# Mutating an antibody Fv against a ThiS family protein

The target was a ThiS family protein from Actinomycetes: MTQVRYFAAAAEAAGRHGESLAAATVGELRELMVARHGETLERVLSRCSLLVDGVASPDDVFLDDDTVVDVLPPFAGG

The starting Fv, numbered sequentially along each chain, was: VH: QVQLVESGGGLIQPGGSLRLSCAVSGFTFSSADMTWVRQAPGKGLEWVSVILKGGVIRYADSVVGRFTISRDNSKNTLYLQMNSLRAEDTAVYYCASVVPRDSRGFSLDYWGQGTLVTVSS VL: DIQMTQSPSTLSASVGDRVTITCRASQSIDDYLAWYQQKPGKAPKLLIYDTDKLQSGVPSRFSGSGSGTEFTLTISSLQPDDFATYYCQQDDGDFRLTFGQGTKVDIK

All structures and outcomes came from comparing computed models, not from measurements.

## Candidate 1: VH D102F and VL F95W

In the starting design, the first template, VH D102 hydrogen-bonded to target T40, and VL F95 lay against target L32, A35 and R36. With both mutations, predicted affinity decreased sharply. The Fv could not be placed reliably. A lost hydrogen bond or an oversized ring could each have been responsible.

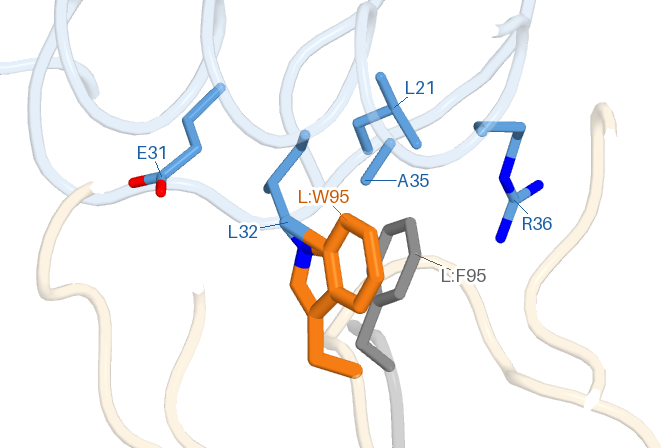
VL F95W is shown with the old side chain in gray, the new one in orange, and target L21, E31, L32, A35 and R36 in blue. In every panel, a dashed line is a polar contact in that particular model; a bond that most other predictions lack is treated as absent in the text.

## Candidate 2: VH L52R and VH R104G

VH L52 rested on target A35, while VH R104 only grazed target A14, G15, R36 and H37. The pair came out far behind in the prediction. No dependable binding mode emerged. Arginine may have fitted poorly against the target helix, or glycine may have loosened CDR-H3.

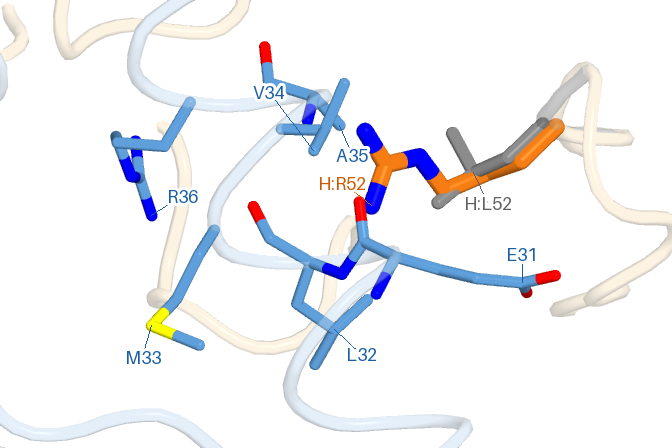
VH L52R is overlaid on the template's pose, beside target E31 through R36.

## Candidate 3: VH G54Q

This mutation added a side chain to VH G54, a CDR-H2 residue that brushed target E31. The calculation strongly disfavored it. The complex's geometry became uncertain, suggesting that this turn needed glycine's small size or its backbone freedom.

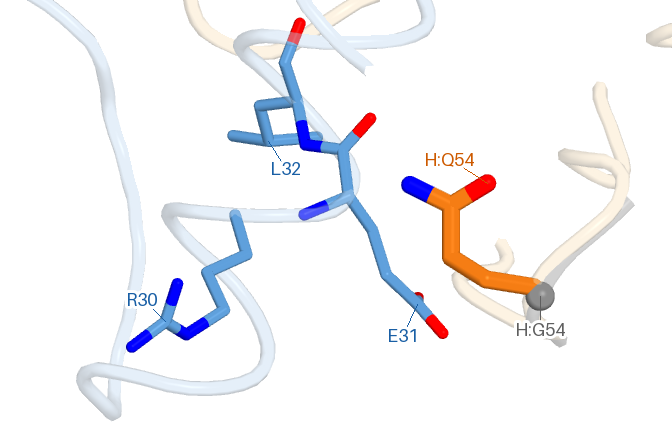
VH G54Q is superimposed on the template's pose, near target R30, E31 and L32.

## Candidate 4: VH P100Y and VH S103D

Both original residues made marginal contact, VH P100 with target E39 and VH S103 with target R36, H37 and G38. Predicted binding was weaker after the mutations. VH Y100 found no stable partner, although VH D103 made a backbone hydrogen bond with target H37. The added bulk or charge may have outweighed that bond.

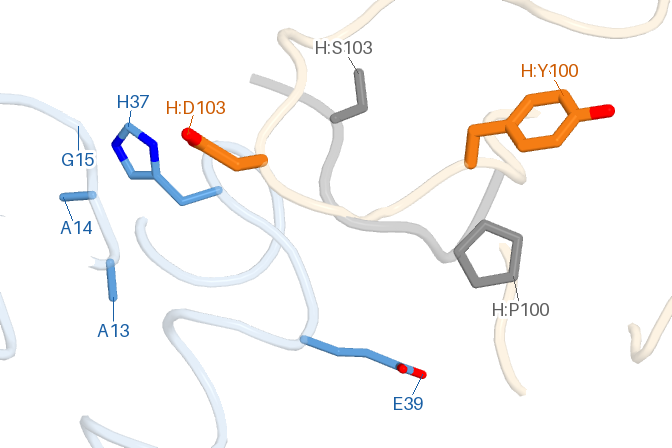
VH S103D and P100Y appear with target A13, A14, G15, H37 and E39.

## Candidate 5: VL F95D

Aspartate replaced the VL F95 ring that covered target L32, A35 and R36. Predicted affinity decreased steeply, and no convincing complex formed. This largely nonpolar patch probably needed a hydrophobic partner, since burying a carboxylate is costly even near an arginine.

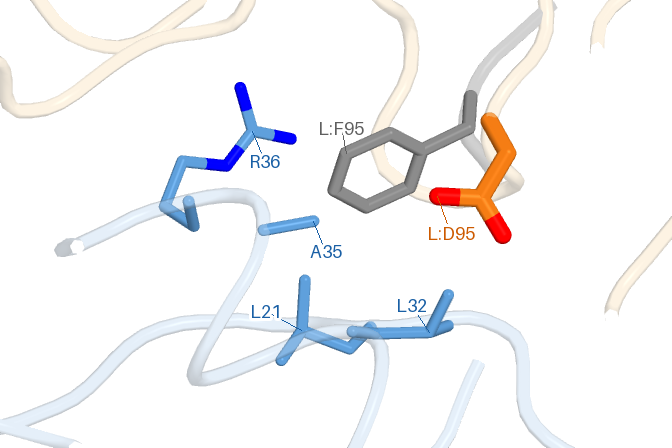
VL F95D is laid onto the template's pose, with target L21, L32, A35 and R36.

## Candidate 6: VH S103A and VL G93N

VH S103 skimmed target R36 through G38, and VL G93 shared a backbone hydrogen bond with target A22. This candidate came out behind in the prediction. Neither new residue held a contact. VL D30 gained a salt bridge to target R36, and VL Y32 switched its hydrogen bond from target E19 to H37. Losing the backbone link was a plausible cause.

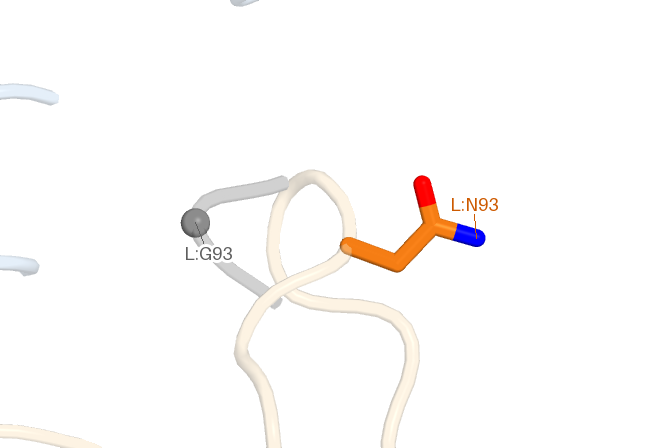
VL G93N is shown with the old binder laid onto the new pose and no target residue close enough to draw.

## Candidate 7: VH D33W and VL D94Y

Aromatic rings replaced VH D33, which scarcely reached target A35, and VL D94, at the edge of target M1 and A22. The calculation disfavored the combination. Yet VH W33 packed against target V34 and A35, VL Y94 covered target M1 and A22, and the VL D92 backbone bonded to target R36. These added contacts did not explain the result.

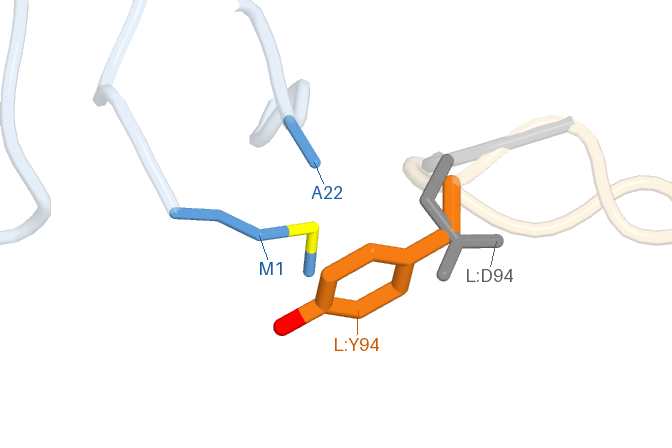
VL D94Y is drawn beside target M1 and A22.

## Candidate 8: VH G54I and VL D91N

VH G54 lightly touched target E31, and VL D91 formed a salt bridge with target R36. Mutating both made predicted binding much weaker, leaving no trustworthy arrangement to inspect. Given candidate 3, removing the glycine may have been enough, so the salt bridge's importance remained open.

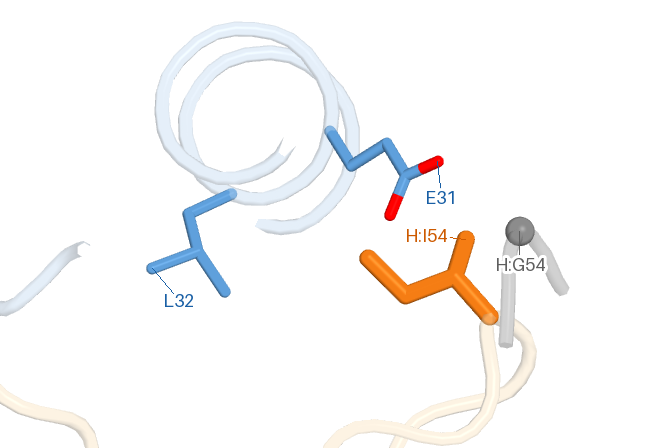
VH G54I appears next to target E31 and L32.

## Candidate 9: VH P100N

VH P100, in glancing contact with target E39, became asparagine. Predicted affinity was essentially unchanged, and the starting design remained the template. VH N100 had no lasting contact. Elsewhere, VH V56 reached target L32 and VH R104 bonded to target A14 and R36, while VL Y32 lost its bond to target E19. The proline seemed dispensable.

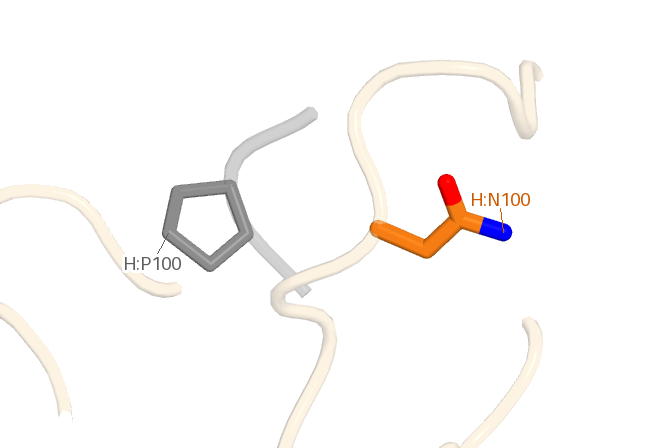
VH P100N is shown with the old binder overlaid on the new pose and no target residue within drawing range.

## Candidate 10: VH R104H

Histidine replaced VH R104, which loosely bordered target A14, G15, R36 and H37. The candidate came out ahead in the prediction and became the template. VH H104 only grazed target R36 and H37, so contacts offered little explanation. Less positive charge beside target R36 may have helped.

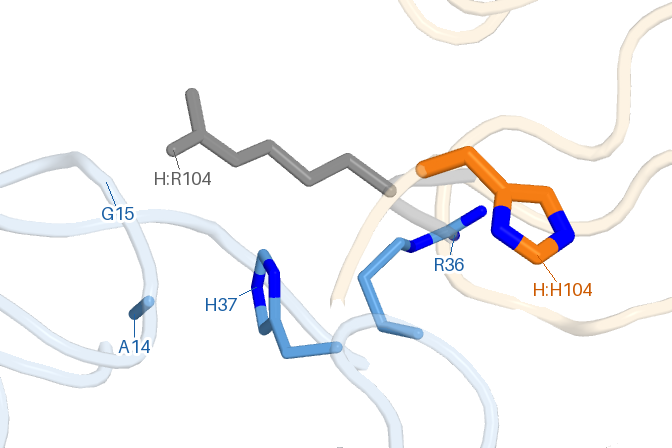
VH R104H is drawn with target A14, G15, R36 and H37.

## Candidate 11: VL Y32F

VL Y32 hydrogen-bonded to target R16 and E19 and leaned on target R16 and R36. Removing its hydroxyl caused a large decrease in predicted affinity. VL F32 still packed against target R16, R36 and H37 but made neither bond, suggesting that this charged surface needed a polar group on the ring.

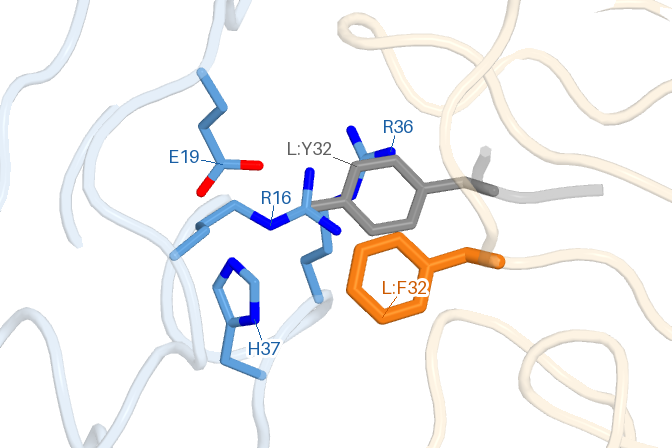
VL Y32F appears among target R16, E19, R36 and H37.

## Candidate 12: VH V98K and VL D91I

VH V98 had no consistent target contact, whereas VL D91 paired with the charge of target R36. Predicted binding was stronger, and both mutations entered the template. VH K98 reached the backbone of target A35, and VL I91 hydrogen-bonded through its own backbone to target R36. VL D30 gained a salt bridge to that arginine, VH H104 settled against target A14, and VL Y32 lost its bond to target E19. Lysine's reach and the replacement bridge may have helped, though neither mutation was tested alone.

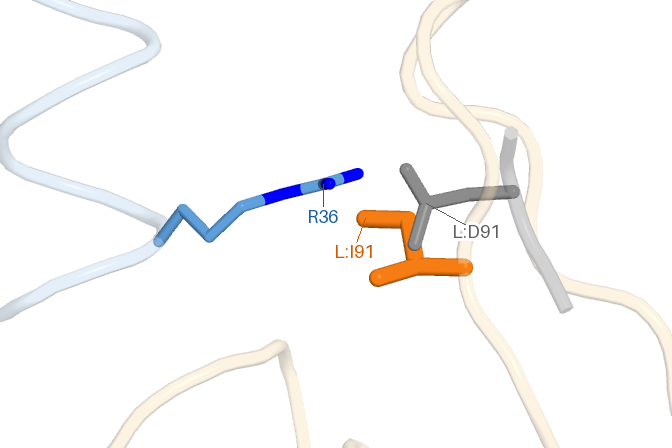
VL D91I is shown beside target R36.

## Candidate 13: VL D92S and VL G93S

VL D92 brushed target R36, and VL G93 held the backbone bond to target A22. With two serines, the candidate came out about level in the prediction and was not kept. VL S92 made no steady contact. VL S93 preserved the bond, touched target M1 and bonded to the target S20 backbone. A small side chain therefore seemed tolerable there.

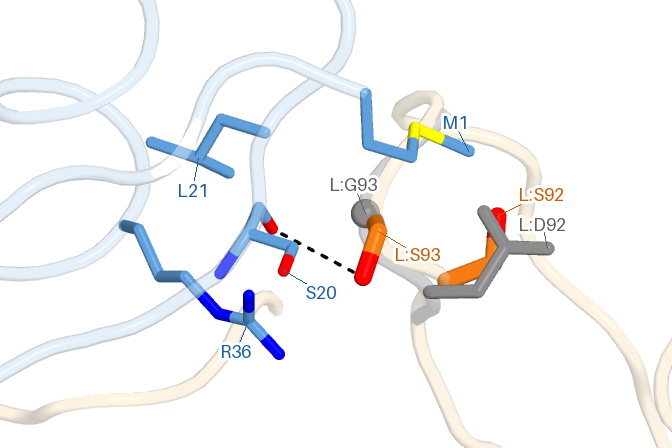
VL G93S and D92S are drawn with target M1, S20, L21 and R36.

## Candidate 14: VH L52N and VH G55F

VH L52 lay against target E31 and A35, and the VH G55 backbone bonded to target E31. The calculation heavily disfavored these mutations. VH N52 hydrogen-bonded to target E31, but VH F55 had no stable contact, VH G54 lost its bond to that glutamate, and VL F95 slipped off target R36. One new bond apparently could not replace the close fit of CDR-H2.

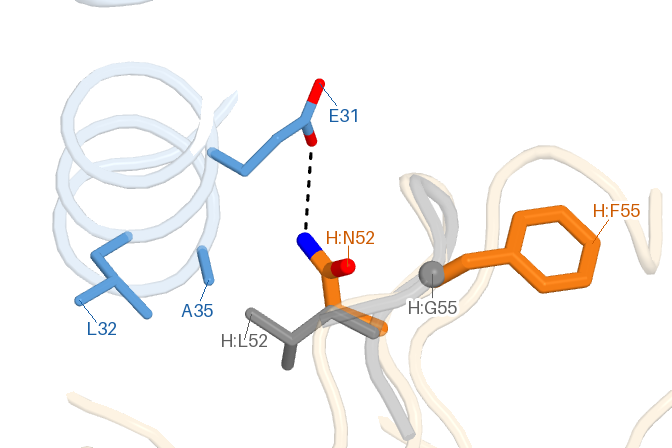
VH L52N and G55F appear with target E31, L32 and A35.

## Candidate 15: VH V56T and VH H104T

VH V56 packed against target E28 and E31. VH H104 rested on target A14 and hydrogen-bonded to its backbone and to target H37. Predicted affinity decreased with the two threonines. VH T56 still touched target E28 and bonded to target E31, while VH T104 merely leaned on target H37. Losing the histidine's bonds was a likely cost.

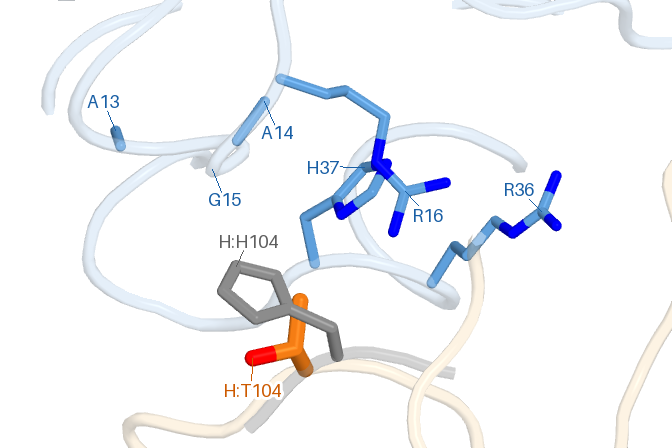
VH H104T is shown with target A13 through R16, R36 and H37.

## Candidate 16: VL D94Y

VL D94, now resting against target A22, was mutated alone. The calculation favored tyrosine, which joined the template. VL Y94 covered both target M1 and A22, although VL I91 and F95 lost contacts with target R36. The broader nonpolar contact probably helped. In hindsight, VH D33W was the likelier problem in candidate 7, though the template had since changed.

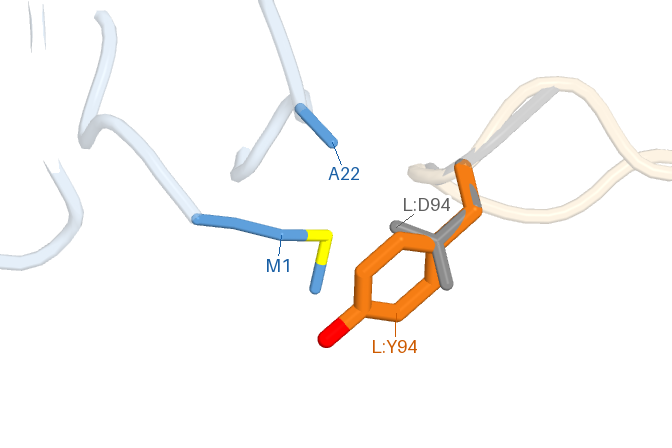
VL D94Y appears alongside target M1 and A22.

## Candidate 17: VH S103A

Alanine replaced VH S103, on the fringe of target R36, H37 and G38. Predicted binding hardly changed, so the template was retained. VH A103 made the same faint contacts. The hydroxyl seemed unnecessary, which pointed tentatively to VL G93N as the liability in candidate 6.

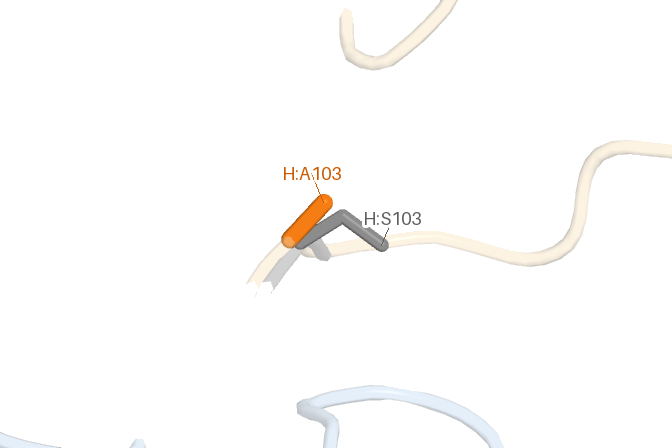
VH S103A is shown with no target residue near enough to draw.

## What the predictions favored

Candidate 16 was the best design, far ahead of the start in the prediction and with a confidently modelled interface. It carried VH V98K, VH R104H, VL D91I and VL D94Y: VH: QVQLVESGGGLIQPGGSLRLSCAVSGFTFSSADMTWVRQAPGKGLEWVSVILKGGVIRYADSVVGRFTISRDNSKNTLYLQMNSLRAEDTAVYYCASKVPRDSHGFSLDYWGQGTLVTVSS VL: DIQMTQSPSTLSASVGDRVTITCRASQSIDDYLAWYQQKPGKAPKLLIYDTDKLQSGVPSRFSGSGSGTEFTLTISSLQPDDFATYYCQQIDGYFRLTFGQGTKVDIK

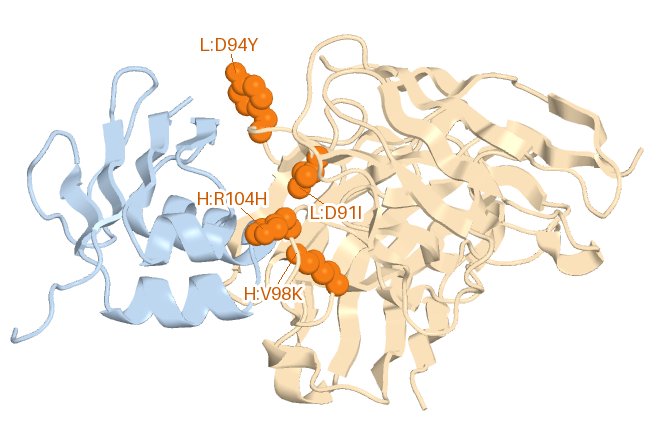
The whole final complex shows the target in pale blue, the binder in pale orange, and side chains that differ from the start as orange spheres.

The predictions favored hydrophobic cover around target L32 and A35, supplied by VH L52, VH F106 and VL F95, with VL Y94 covering target M1 and A22. A compact CDR-H2 turn let VH G54, G55 and V56 offer backbone bonds to target E31, while positive VH K53 and R58 paired with target E42 and E28, respectively.

The preferred polar contacts ran from VH K98 to target A35, VH D102 to target T40, and VH H104 to target A14 and H37. Acidic VL D30 met target R16 and R36, and small VL G93 bonded to the target A22 backbone. Tyrosine was strongly preferred to phenylalanine at VL 32, although it ultimately only packed against target H37.

Single mutations argued most clearly against putting aspartate at VL 95, enlarging VH G54 or removing the VL Y32 hydroxyl. Paired mutations cautioned less firmly against polar replacements for VH L52 and bulky rings at VH 33 or 55. Modest changes at VH 100 and 103 made little predicted difference.